# Nanobody mutations against the GIY-YIG domain of UvrC

The target was the GIY-YIG domain of UvrABC system protein C, a DNA repair nuclease, from Methanothermobacter thermautotrophicus. The site considered here comprised a beta strand and the helices and loops around it, offering a mix of hydrophobic side chains, charges and backbone groups.

Target sequence: DATGVYIFRDRDDRVLYVGKSISIRKRVSSYFREQENPRLRIMMRHLESIEYILTQNEKEALILESNLIKRYRPPYNV

Starting nanobody (VHH) sequence: EVQLVESGGGLVQPGGSLRLSCAASGFLLNFYSMHWVRQAPGKGLEWIGRIDLLGITEYAPSLKSLVTISRDNSKNTLYLQMNSLRAEDTATYYCVRGPGSRPNNNRSHWGQGTTVTVSS

Predicted starting complex, target first:
């Protein structure tokens, strides 16, 4: 189980969402279960790839997540 | 580093079957849509099919009954099963990681290819 950041991208390689987790595999897997939130359902319909970047700890993941959100301004991050 | 390495090509007789493999490294194969594409000598690229993140497959209509795309996530390996091979199936076969419904965009990652020759 690995700590880091995950990046959801659409068919045009645009960044849809950036998240962090202390357990990337578990967090990413949860998105493939049925979604009550209509916004998340729409996001998953556009999803074409998932990139992840491992970090040494949660602090580094938080910093990386913040930087990627600022850089890409993903439509599905609040 | 992203790498895709195809294998399993070779000489096969008409009517035969062959399974090609594509070993992926540097990424988790089941987090991307994956494609098989081939190029016969002197011809353009022909898309064979894809398998998406959910395992749902799509095939070129002319090949749908002859090919099967599958994957083994524990080995991080993509497969192309081909049946009832004919001379026109002679080609270099490529495994492709890429966004989109077809891999001809600028963001696809391509393997080096494996050559299949169908001949008596």
């Amino acid at each position: 189980d690995a700590t880091g950041v995950y990046i959801f991208r659409d068919r045009d390689d645009r960044v849809l969402y950036v998240g962090k987790s202390i357990s990337i595999r578990k967090r990413v897997s949860s998105y493939f279960r049925e979604q009550e939130n209509p916004r998340l359902r729409i996001m998953m319909r556009h999803l074409e790839s998932i990139e992840y970047i491992l970090t040494q700890n949660e602090k580094e993941a938080l910093i990386l997540e913040s930087n990627l959100i600022k850089r890409y301004r993903p439509p599905y991050n609040v | 580093e992203v790498q895709l390495v195809e294998s399993g090509g070779g000489l096969v007789q008409p009517g035969g079957s062959l399974r090609l493999s594509c070993a992926a490294s540097g990424f988790l194969l089941n987090f991307y849509s994956m494609h098989w594409v081939r190029q016969a000598p002197g011809k353009g690229l022909e898309w064979i099919g894809r398998i998406d993140l959910l395992g749902i497959t799509e095939y070129a209509p002319s090949l749908k009954s002859l090919v099967t795309i599958s994957r083994d996530n524990s080995k991080n390996t993509l497969y192309l099963q081909m049946n009832s091979l004919r001379a026109e199936d002679t080609a270099t076969y490529y495994c492709v990681r890429g966004p989109g419904s077809r891999p001809n965009n600028n963001r696809s990652h391509w393997g080096q290819g494996t050559t299949v020759t169908v001949s008596s």

All structures and effects described here came from computational prediction, and none was measured. Residues are numbered sequentially along each chain, without an antibody numbering scheme. Each variant carried one mutation in the binder and was compared with the baseline, the best design up to that point.

## The binder's CDR loops

The starting design could not be placed on the target with confidence, so its contacts were unknown. The first mutation, G to Y at position 100 in CDR3, was predicted to be deleterious. The variant's placement was also uncertain, leaving no contacts to explain the result.

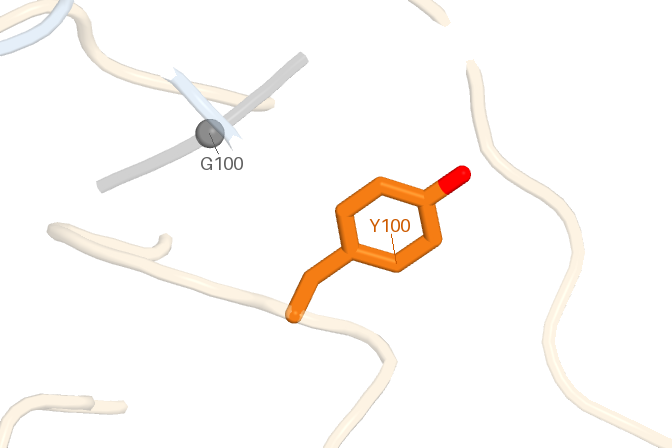
G to Y at position 100, with the old binder overlaid on the new pose, the old residue gray and the new orange; target residues, otherwise blue, are too distant to appear. Each close-up shows one of several predicted models, with close polar atoms joined by dashes; a bond that most other predictions lack is treated as absent in the text.

In CDR1, F to V at position 31 exchanged an aromatic ring with no known partners for a small branched side chain. Predicted binding was weaker. No reliable pose emerged, so the loss of hydrophobic surface was only a possible cause.

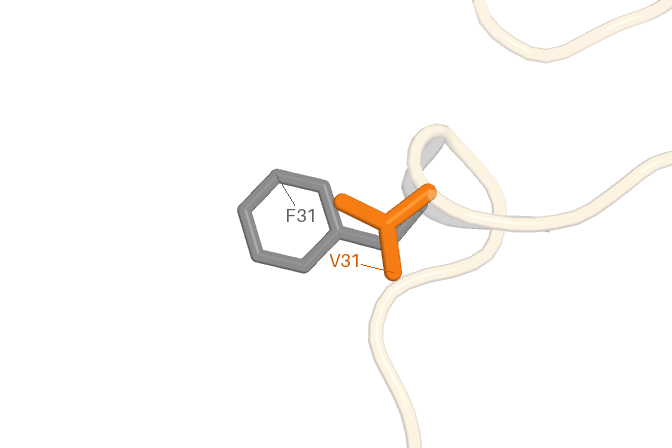
F to V at position 31, with the old binder overlaid on the new pose and no target residue near enough to draw.

Next door, Y to S at position 32 removed another ring while keeping a hydroxyl group. This variant was a poorer predicted binder, and its position on the target remained unresolved.

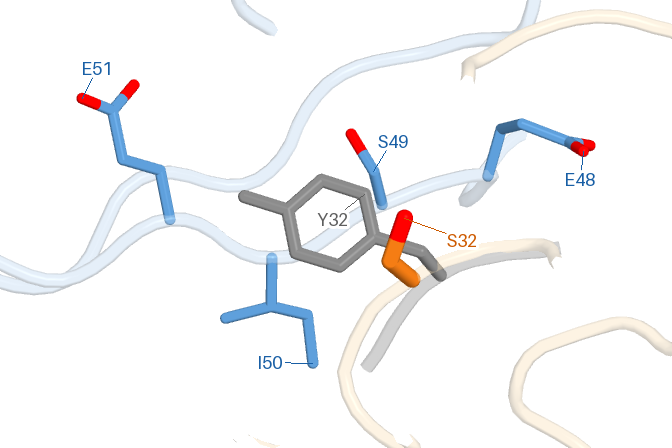
Y to S at position 32, with target E48, S49, I50 and E51.

In CDR2, L to Y at position 53 replaced an aliphatic side chain with a larger, more polar one. The modelled interaction got weaker, with no trustworthy structure to show why.

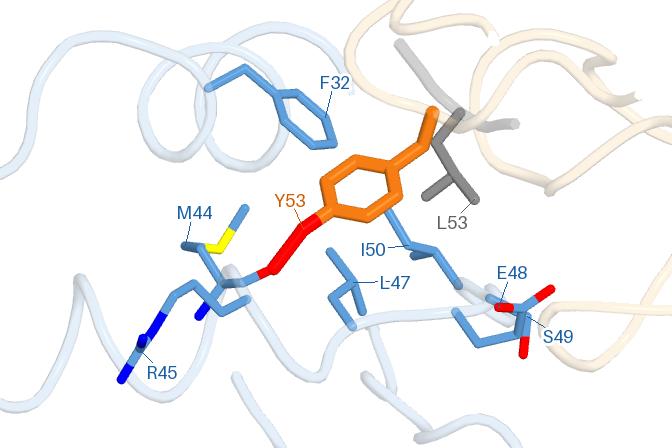
L to Y at position 53, among target F32, M44, R45 and L47 through I50.

R to G at position 107 took a long, positively charged side chain out of CDR3. The mutation was predicted to be deleterious. Without a dependable pose, the effects of lost charge and added flexibility could not be separated.

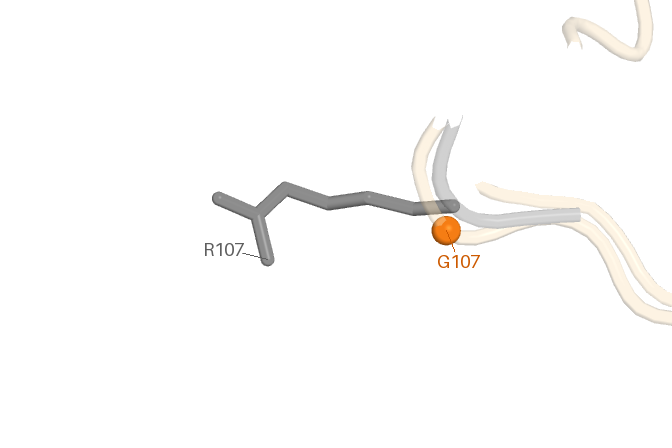
R to G at position 107, with the old binder superposed on the new pose and no target residue in range.

P to I at position 99 swapped a backbone-restraining ring in CDR3 for a branched hydrophobic side chain. Predicted binding was weaker, and the binder still had no settled placement.

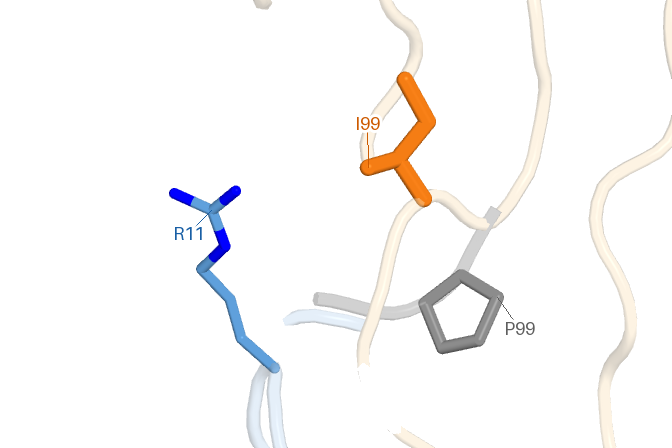
P to I at position 99 near target R11, with the old binder overlaid on the new pose.

S to R at position 101 added length and positive charge to the same loop. The result was a poorer predicted binder, too uncertainly placed to interpret.

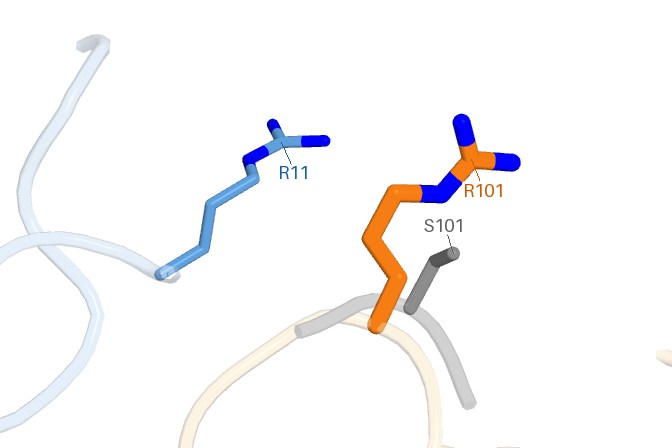
S to R at position 101, with target R11.

P to D at position 99 instead gave CDR3 a negative charge. The modelled interaction got weaker, again without reliable contacts. Since both isoleucine and aspartate fell short here, proline's restraint on the loop may have mattered.

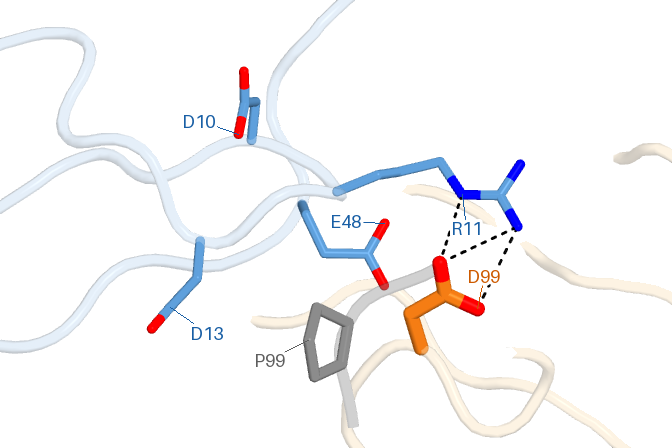
P to D at position 99, with target D10, R11, D13 and E48.

Y to H at position 32 replaced the CDR1 tyrosine, whose partners were unknown, with a smaller, nitrogen-containing ring. This was predicted to be beneficial, and the variant replaced the starting design as the baseline. The binder now adopted a credible pose, with its H32 just grazing target E48, S49 and I50. Such light contacts did not fully explain the gain. Histidine may have fitted beside the strand more easily than tyrosine while filling space that serine left empty.

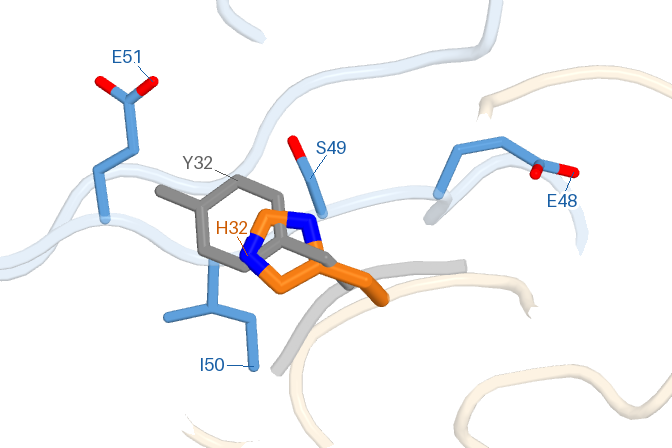
Y to H at position 32, beside target E48, S49, I50 and E51.

## Charged residues on the target's loop and strand

R to G at position 107 was tried again, now on the H32 baseline, where the arginine hydrogen-bonded to the backbone of target R11. Predicted binding was much weaker, and the binder lost its defined placement. Glycine has no side chain to make that bond and may also have loosened CDR3.

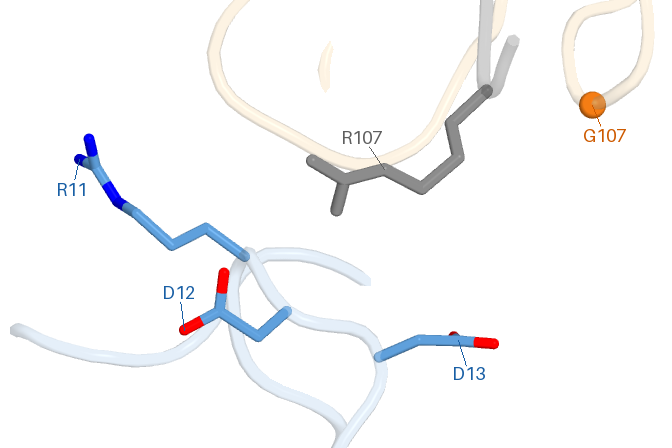
R to G at position 107, with target R11, D12 and D13.

S to R at position 33 altered a CDR1 serine that hydrogen-bonded to target E48, both between backbones and through a side-chain interaction. The mutation was predicted to be neutral and was not carried forward. Binder R33 formed a salt bridge with E48 in place of those bonds, and binder L28 settled against target Y52, but binder R50 lost its own salt bridge to E48. The glutamate had changed partners, so gains and losses probably cancelled.

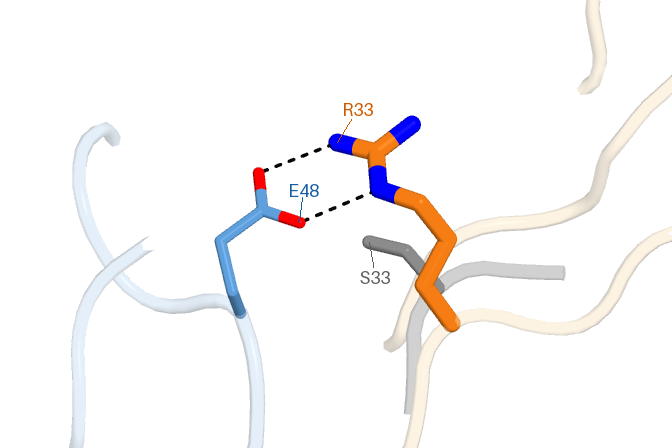
S to R at position 33, with target E48.

## The hydrophobic surface and its borders

L to F at position 28 enlarged a CDR1 residue that only brushed target R25. Predicted binding was stronger, and F28 joined H32 in the baseline. The phenylalanine lay against target R25 and Y52. Its broad, flat ring probably covered surface that leucine had not reached, as both arginine and tyrosine offer good packing partners for an aromatic group.

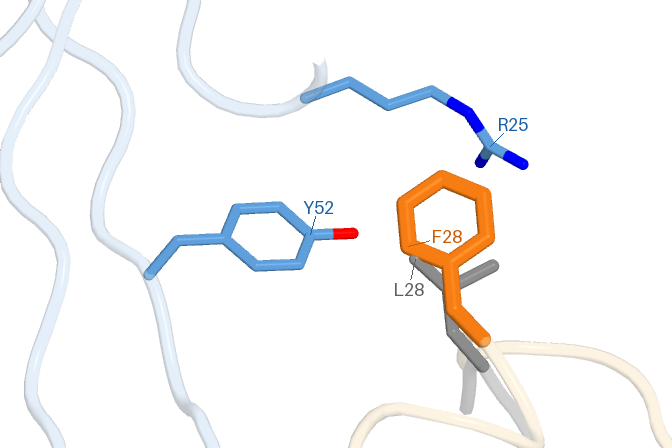
L to F at position 28, with target R25 and Y52.

F to S at position 31 changed a residue that nestled against target V28, I50 and Y52 and shared a backbone hydrogen bond with I50. The variant was a far poorer predicted binder and could no longer be positioned reliably. Serine was probably too small and polar to cover this hydrophobic patch, consistent with the earlier result for the smaller valine.

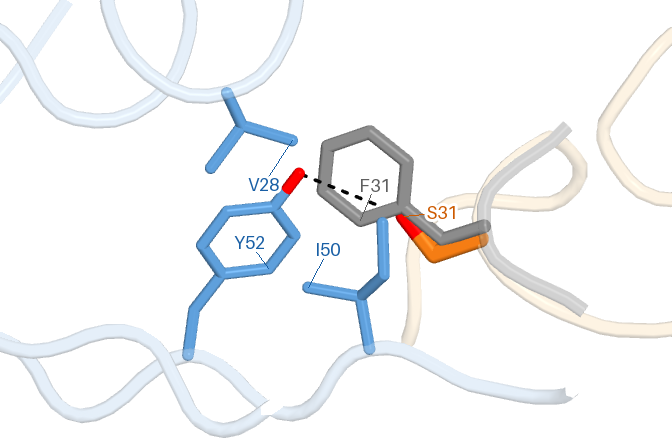
F to S at position 31, with target V28, I50 and Y52.

L to H at position 53 replaced the CDR2 leucine that rested on target F32 and the stretch from L47 to I50. The modelled interaction got much weaker, and the pose became uncertain. Together with the tyrosine variant, this suggested that the spot suited an aliphatic side chain better than a rigid ring bearing polar atoms.

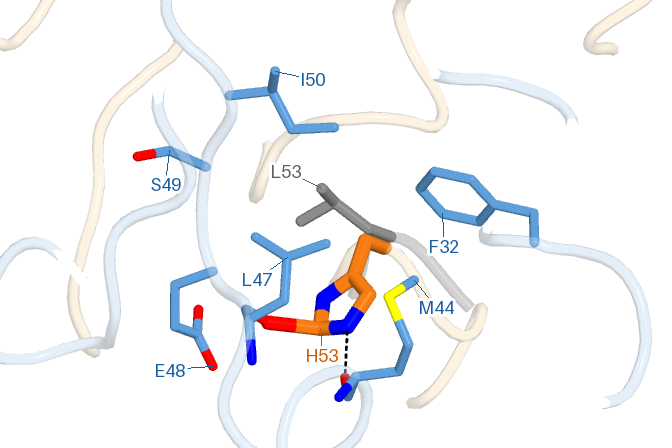
L to H at position 53, among target F32, M44 and L47 through I50.

At the charged border, P to T at position 99 changed a proline in glancing contact with target R11 and E48. The mutation was predicted to be deleterious. Threonine pressed against target D13, but the neighboring binder G100 lost its backbone hydrogen bond to target E48. Proline may have held CDR3 in a shape that presented this bond, which would also fit the isoleucine and aspartate results.

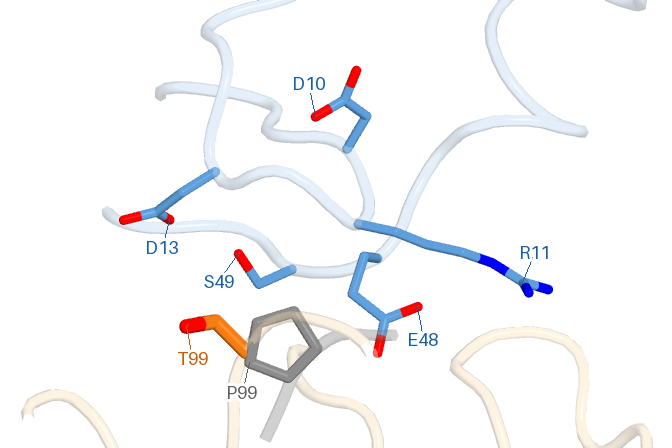
P to T at position 99, with target D10, R11, D13, E48 and S49.

F to W at position 31 enlarged the ring that sat on target V28, I50 and Y52. Predicted binding was much stronger, and the variant became the baseline. Tryptophan kept those contacts and the backbone bond to I50 while also reaching target R25, although binder F28 lost its packing against Y52. The larger ring system probably covered the patch more completely, in keeping with the poorer predictions for valine and serine.

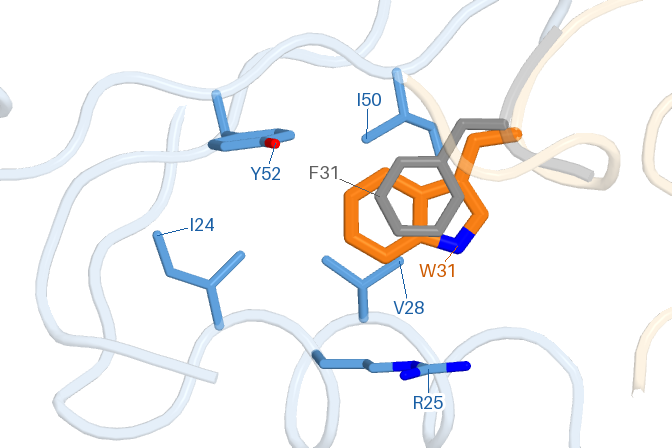
F to W at position 31, with target I24, R25, V28, I50 and Y52.

## The interface as a whole

The best design combined Y to H at position 32, L to F at position 28 and F to W at position 31, all in CDR1. It was a far better predicted binder than the start, and its interface was modelled with confidence.

Final sequence: EVQLVESGGGLVQPGGSLRLSCAASGFFLNWHSMHWVRQAPGKGLEWIGRIDLLGITEYAPSLKSLVTISRDNSKNTLYLQMNSLRAEDTATYYCVRGPGSRPNNNRSHWGQGTTVTVSS

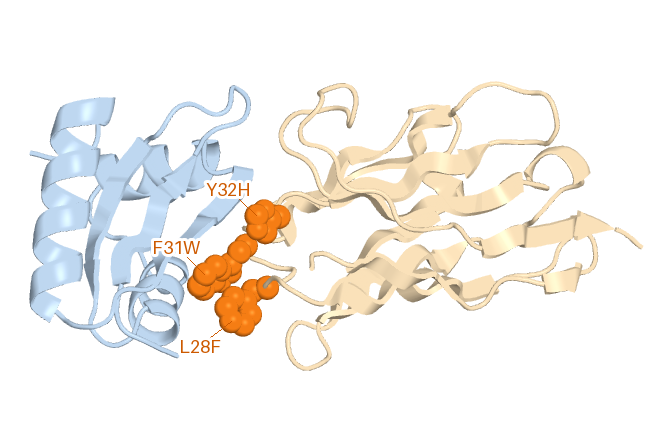
The final complex, with the target pale blue, the binder pale orange and side chains that differ from the start as orange spheres.

The predictions favored a binder that hydrogen-bonded along the target's strand and covered the hydrophobic surface beside it. Binder W31 and S33 paired backbone to backbone with target I50 and E48, respectively. Between them, the compact polar ring of H32 lay against target S49 and bonded to the backbone of I50. Packing came from a large aromatic residue at binder position 31, another aromatic at 28 and leucine at 53. Binder L54, which was never varied, covered target F32, M44 and R45.

On the charged side, target E48 accepted hydrogen bonds from binder S33 and the G100 backbone. It also formed a salt bridge with binder R50, although that arginine sat near the like charge of target R11. In CDR3, the predictions favored keeping proline at 99, glycine at 100 and arginine at 107, which ended in a salt bridge with target D13.

The predictions disfavored small side chains at binder position 31, serine at 32, polar rings at 53, arginine at 101 and every tested replacement of P99, G100 or R107. Offering target E48 another arginine from position 33 brought no predicted gain.